The target is a phosphotyrosine protein phosphatase I domain-containing protein from Micrococcales.

Target sequence: MSRRSRRSVPPVAVLTVCTGNICRSPLAEQMLRMRLRDDPRFEIGSAGLHAVVGAPMDPDAATQLRAHGGDPAGLIGEQLADEHADAADLILTMTRGQRDEVVRRHPRAARRTFTLAEFAALAGSGDIDRAADPRAVIDQAGRSRSTVRLTEDQDVPDPIDATAEVHAVVASQIVGLVDTIVRTLR

Starting minibinder sequence: MEELIEEVKRLLAEFDSKDPKDLREELREIEEALDSIDDEDDEEEKWEKKILKYLIKVLRSEIEEKLAKQ

Co-folded model of the target and the binder:
Amino acid sequence: MSRRSRRSVPPVAVLTVCTGNICRSPLAEQMLRMRLRDDPRFEIGSAGLHAVVGAPMDPDAATQLRAHGGDPAGLIGEQLADEHADAADLILTMTRGQRDEVVRRHPRAARRTFTLAEFAALAGSGDIDRAADPRAVIDQAGRSRSTVRLTEDQDVPDPIDATAEVHAVVASQIVGLVDTIVRTLR
Amino acid sequence: MEELIEEVKRLLAEFDSKDPKDLREELREIEEALDSIDDEDDEEEKWEKKILKYLIKVLRSEIEEKLAKQ
């Protein structure tokens, strides 16, 4: 059994994005980290379009992260900057509006910016060669974007001001989308 | 709305140095001030109100946890 060459290729950088970076994108980030924890090809981060910088995860969202096996300790909001957008190989937003705003602010990121639902749909289609390496999968998804039509009900709504029950529904939605995405990226 | 947001942020920063019963009273005053603010159609003001409610939730959670240990 041969040993693999050390660190000749940088990791695929995945960035999850929502508005505040306190509810949705940290949950998606942590679920991706957990599902990909044994795969050194990936680095996962998150940021917010209008972040509550330095603030901890929302307590109701943190409860949901714990319910799904994660640990919210030390998670803090970060503002999306050019550095994040430039470094990311894949940007995953919660809504179409957020995707459009990321692209408006960072036009060079357009081909690698998707909603969670959009990328999950593309990843689950027959148009993606799952044997391809992760960067090739992302590139194929970008070229195949027009094959998927999103509707409003596929956006992951903002639970920030909502009940614990809404937080649970939103968390389950994110986890399902992340599981689909991980199956494709592995 | 910005003044209330900054007040909660200040209380969070001072949390370890203050009596949680005093923090609870200051939080109650902030909640009353928030209740007196009319709803706005401005998207920036709506977002600020959501941030304020979130920060209040964080501070309340921390206060209750500290009091439960007393």

All structures and binding outcomes here are computed predictions, and none has been checked by experiment.

## Round 1

Is it correct that p.Lys50Tyr/p.Lys53Arg/p.Tyr54Thr outperforms the template, the best design so far?

No, it is predicted to underperform the starting design. On binder helix 3, Tyr54 lies against target Ile22, Val52, Ala55, Asp58 and Ile160 and hydrogen-bonds to the Pro56 backbone; threonine reaches only Ile22 and Val52. Arg53 loses the salt bridge to target Asp161. Tyr50 gains a hydrogen bond to target Asp158, apparently too little compensation.

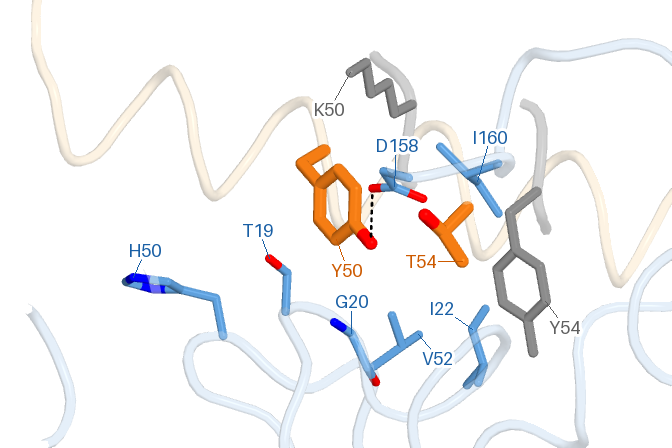
Mutations p.Tyr54Thr/p.Lys50Tyr, with old side chains gray, new ones orange, and target residues including Ile22, Val52 and Asp158 blue. These views use one predicted model apiece and draw its polar contacts as dashes; a bond that most other predictions lack is treated as absent in the text.

## Round 2

Is binding diminished by p.Lys9Arg/p.Glu40Asp/p.Ala68Arg?

No, predicted binding is about the same, and the template stays. Arg9 on binder helix 1 only grazes target Val52 and Val53, while the other two positions make no lasting target contact before or after.

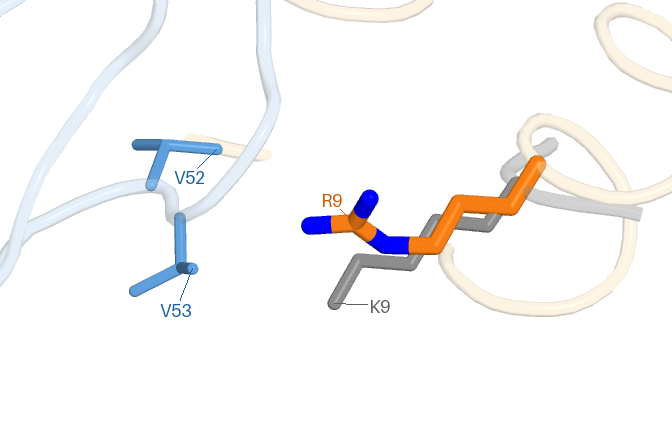
Mutation p.Lys9Arg beside target Val52 and Val53.

## Round 3

Does p.Lys9Glu represent an improvement?

No, it is a predicted regression. Neither side chain holds a contact with the target here, so the contacts leave the cost of this charge reversal unexplained.

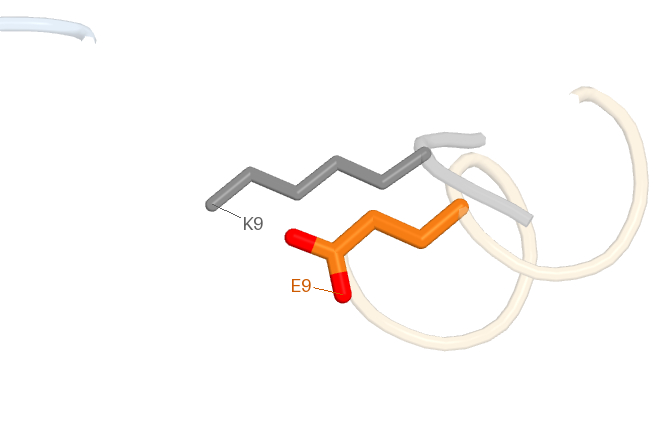
Mutation p.Lys9Glu, with no target residue near enough to draw.

## Round 4

Is p.Tyr54Ile an upgrade over the template?

No, it is a large predicted downgrade, and the binder cannot be placed reliably. Isoleucine is hydrophobic but lacks tyrosine's ring and hydroxyl, which probably supply the broad packing and the bond to target Pro56.

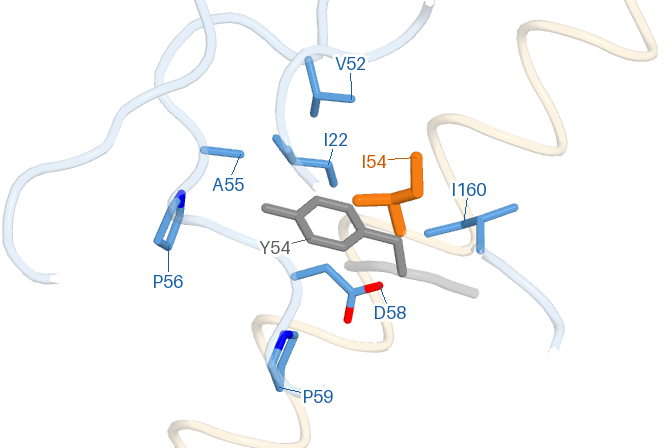
Mutation p.Tyr54Ile with target residues including Ile22, Pro56 and Ile160.

## Round 5

Is p.Tyr54Val/p.Lys57Asn a stronger binder?

No, it is modelled as far weaker, with an uncertain binding position. Besides removing the tyrosine, it replaces binder Lys57, whose salt bridges to target Asp58 and Asp60 a neutral asparagine cannot reproduce.

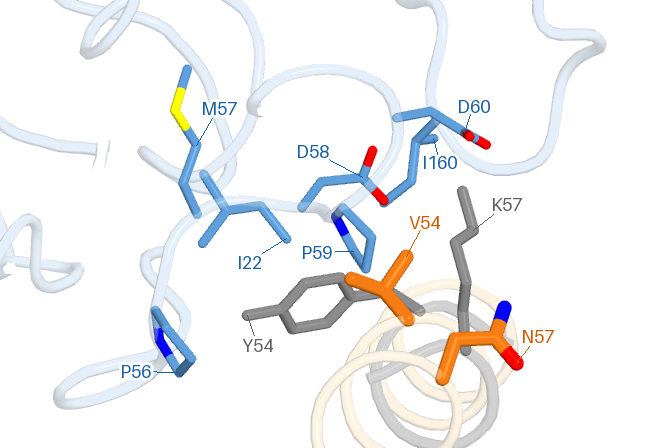
Mutations p.Tyr54Val/p.Lys57Asn near target Pro56, Asp58 and Asp60.

## Round 6

Is it fair to say p.Lys50Trp/p.Tyr54Val outperforms the template?

No, it is expected to underperform, and no dependable complex emerges. A large ring replacing binder Lys50, which lay against target Ile160, seems unable to make up fully for losing Tyr54.

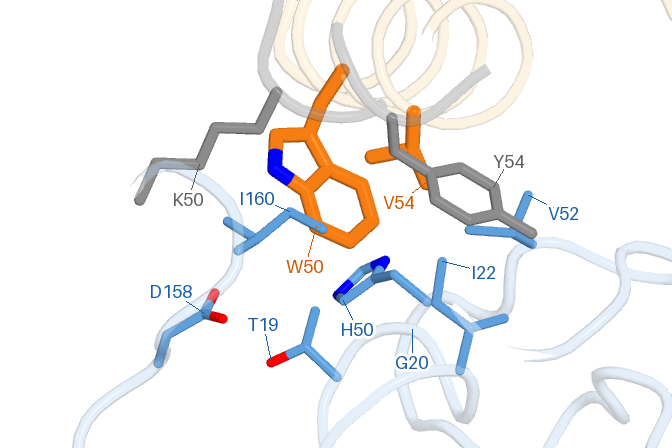
Mutations p.Tyr54Val/p.Lys50Trp near target Ile22, Asp158 and Ile160.

## Round 7

Does p.Lys53Asn/p.Tyr54Gln diminish binding?

Yes, predicted binding falls sharply, leaving the arrangement in doubt. Asn53 cannot form the salt bridge to target Asp161. Gln54 can donate hydrogen bonds but probably cannot match the ring's packing.

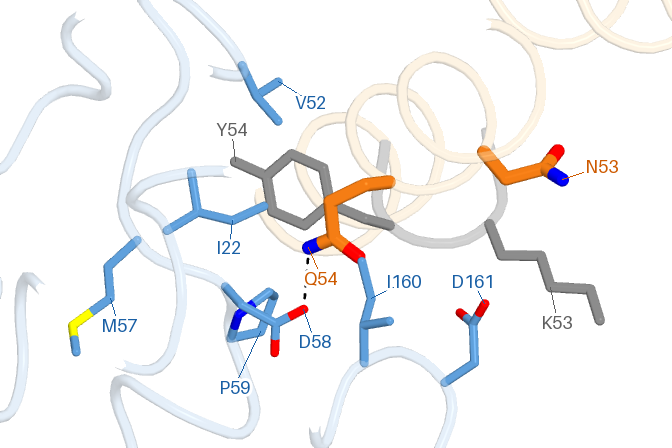
Mutations p.Tyr54Gln/p.Lys53Asn near target Ile22, Ile160 and Asp161.

## Round 8

Is p.Leu34Tyr/p.Ser61Gln an improvement?

Yes, it is a predicted improvement and becomes the template. On binder helix 2, Tyr34 hydrogen-bonds to target Asp161, where leucine had no stable contact. Gln61 rests against target Pro59, which serine only brushed. Longer reach may help at either position, but neither mutation is tested alone. Elsewhere, binder Lys50 gains a salt bridge to target Asp158.

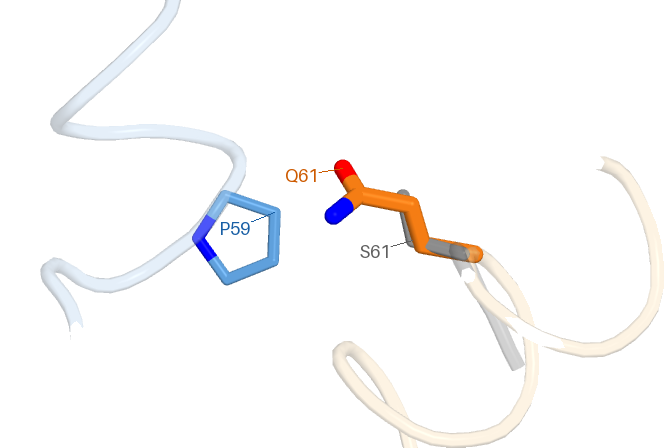
Mutation p.Ser61Gln beside target Pro59.

## Round 9

Is p.Ile5Leu/p.Trp47Glu/p.Gln61Glu an upgrade?

No, it is a steep computed downgrade. Leu5 loses isoleucine's contact with target Val52, Glu47 loses tryptophan's packing and backbone hydrogen bond at target His50, and Glu61 hardly reaches target Pro59. Added negative charge may also suit this aspartate-rich site poorly.

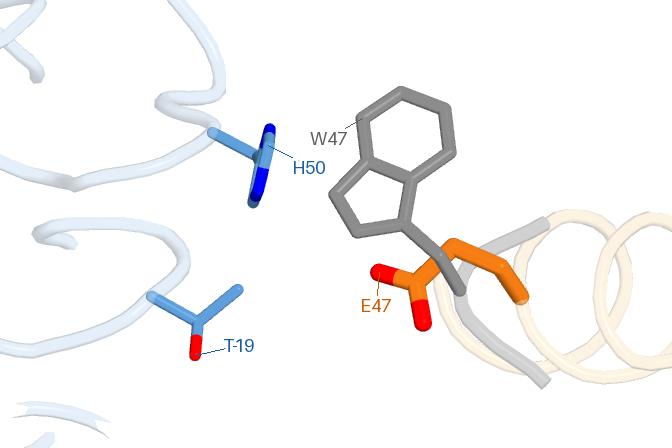
Mutation p.Trp47Glu with target Thr19 and His50.

## Round 10

Does p.Trp47Thr/p.Lys57His bind more strongly?

No, it is predicted to bind far more weakly. The small Thr47 loses contact with target His50. His57 hydrogen-bonds to target Asp58 but gives up lysine's salt bridges to Asp58 and Asp60, plausibly because histidine is shorter and mostly uncharged.

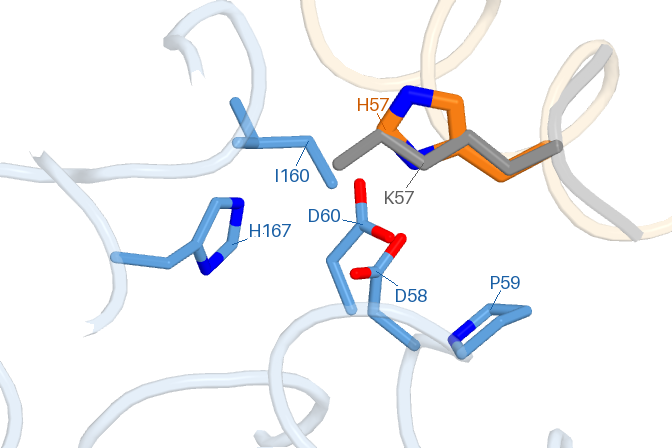
Mutation p.Lys57His near target Asp58, Asp60 and His167.

## Round 11

Is it correct that p.Tyr54Asp outperforms the template?

No, it is predicted to fall far short, with no trustworthy placement on the target. Aspartate removes the ring and would put a negative charge near target Asp58, both likely costs.

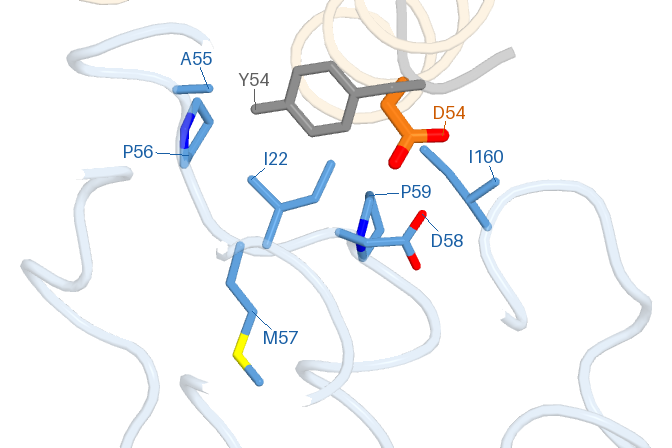
Mutation p.Tyr54Asp near target Ile22, Pro56 and Asp58.

## Round 12

Is binding diminished in p.Leu12Trp/p.Lys53Ile/p.Lys57His?

Yes, modelled binding declines. Trp12 keeps leucine's contact with target Pro56 but loses Ala55, and His57 again forfeits the salt bridges. Ile53 adds contact with target Ile160, which apparently does not offset these losses.

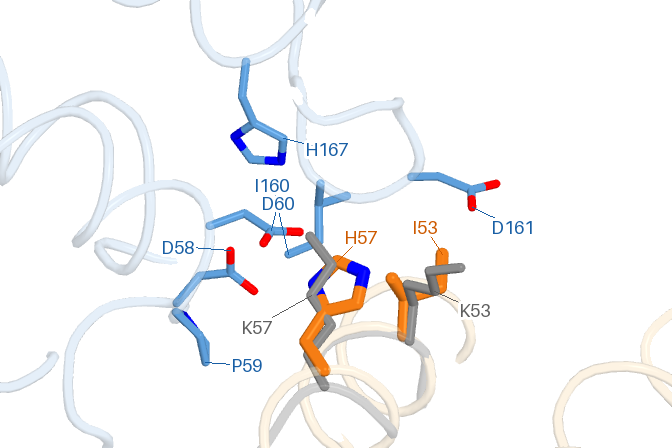
Mutations p.Lys57His/p.Lys53Ile near target Asp58, Asp60, Ile160 and Asp161.

## Round 13

Does p.Lys9Glu/p.Phe15Ile/p.Ile56Gln represent an improvement?

Yes, predicted binding improves, and this becomes the template. Where Lys9 touched target Val53, Glu9 lies against both Val52 and Val53 and hydrogen-bonds to the Val53 backbone. Binder positions 15 and 56 stay off the interface. Binder Trp47 regains target Thr19 and Gly20, while Tyr34 loses its bond to target Asp161.

Alone, p.Lys9Glu fared worse in round 3, so any benefit probably depends on the newer template or the accompanying mutations.

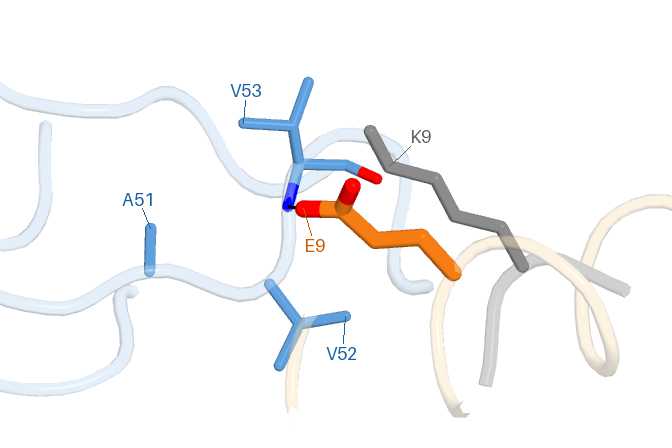
Mutation p.Lys9Glu with target Ala51, Val52 and Val53.

## Round 14

Is p.Ile5Ser/p.Trp47Tyr an upgrade over the template?

No, it is a predicted downgrade. Ser5 loses contact with target Val52. Tyr47 keeps tryptophan's hold on target His50 but not on Thr19 or Gly20, and binder Glu9 loses its backbone bond. Reduced nonpolar surface at either mutated position could be responsible.

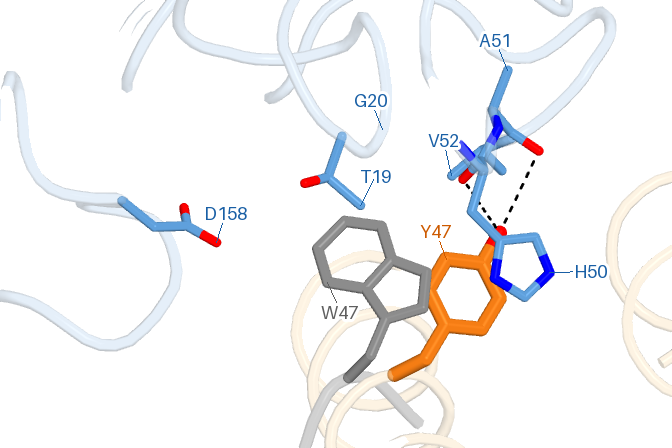
Mutation p.Trp47Tyr near target Thr19, Gly20 and His50.

## Round 15

Is p.Met1Ala/p.Glu9Asn/p.Lys53Leu a stronger binder?

No, it is expected to bind about as well, and the template is unchanged. Asn9 loses target Val52 but keeps the bond to the Val53 backbone, suggesting that this interaction needs no charge. Leu53 touches target Asp161 as lysine did, and Met1 had only a glancing contact with target His50 to lose.

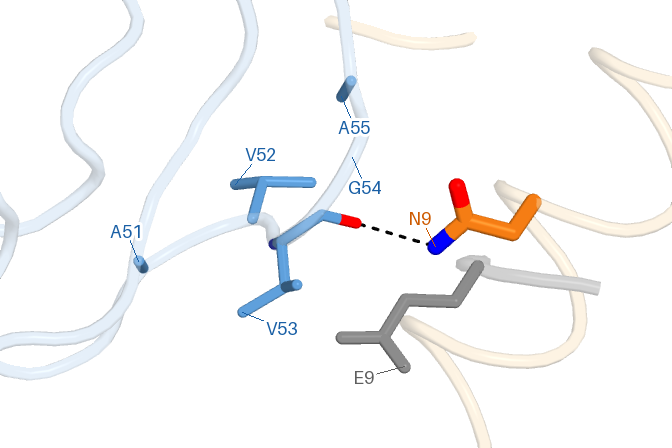
Mutation p.Glu9Asn beside the target loop from Ala51 to Ala55.

## Round 16

Is it fair to say p.Val8Ala outperforms the template?

Yes, it is predicted to do so and is carried forward. Both side chains touch target Val52, so the contacts do not explain the gain. Alanine may fit more comfortably or stabilize binder helix 1.

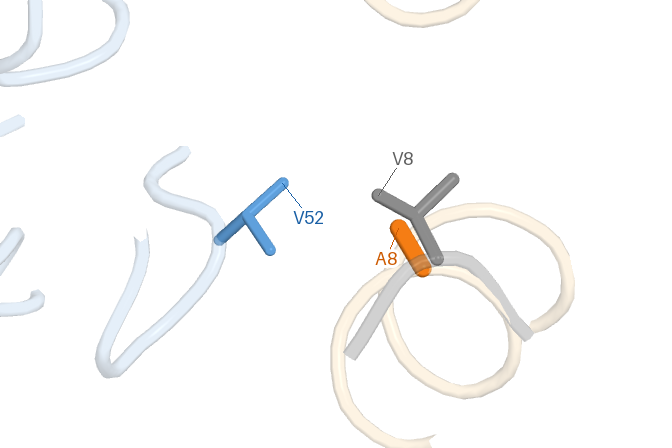
Mutation p.Val8Ala beside target Val52.

## Round 17

Does p.Leu12Arg/p.Lys50Arg/p.Lys57Ile diminish binding?

Yes, computed binding drops greatly, and the complex cannot be modelled reliably. Ile57 cannot form salt bridges with target Asp58 and Asp60, and Arg12 brings charge to where leucine met target Ala55 and Pro56. Arg50 retains a positive charge, but its separate effect is unknown.

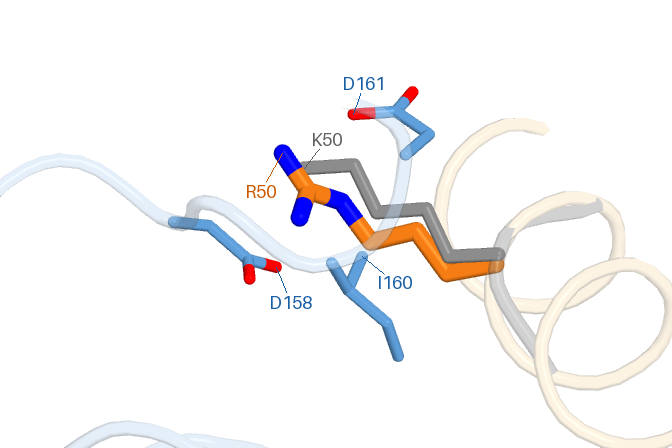
Mutation p.Lys50Arg, laid onto the template's pose, with target Asp158, Ile160 and Asp161.

## What does this target want from a binder?

The best design comes from round 16. It carries p.Val8Ala/p.Lys9Glu/p.Phe15Ile/p.Leu34Tyr/p.Ile56Gln/p.Ser61Gln and is predicted to bind far better than the start, through a confidently modelled interface.

Final sequence: MEELIEEAERLLAEIDSKDPKDLREELREIEEAYDSIDDEDDEEEKWEKKILKYLQKVLRQEIEEKLAKQ

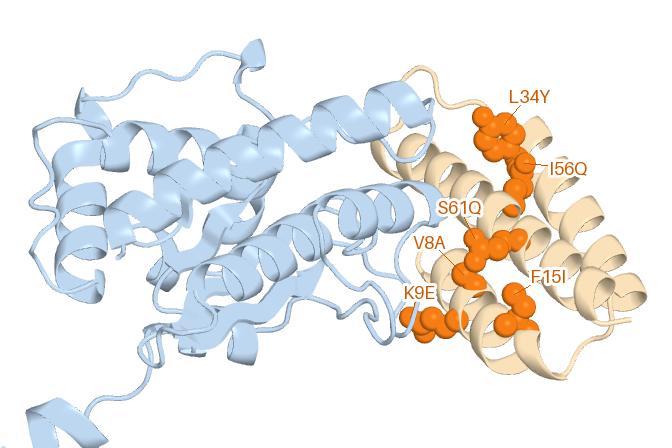
The final complex, with the target pale blue, the binder pale orange and side chains changed from the start as orange spheres.

The predictions favor keeping the main contacts of binder helix 3. Tyr54 has the clearest support: it combines aromatic packing with a bond to the target's Pro56 backbone, and every variant replacing it fares worse. Lys57 pairs with target Asp58 and Asp60, and Trp47 covers target Thr19, Gly20, His50 and Ile160, although both are only ever changed alongside other residues. Lys50 adds a salt bridge to target Asp158, and Gln61 reaches target Pro59.

On binder helix 1, the predictions favor nonpolar Ile5, Ala8 and Leu12 along the target loop from Val52 to Pro56. In the later templates, binder position 9 suits a hydrogen-bonding side chain such as glutamate or asparagine, and position 53 appears to tolerate leucine.

They argue against nonaromatic residues at binder position 54, losing the positive charge at 57, shrinking Trp47, and putting polar side chains at 5 or 12.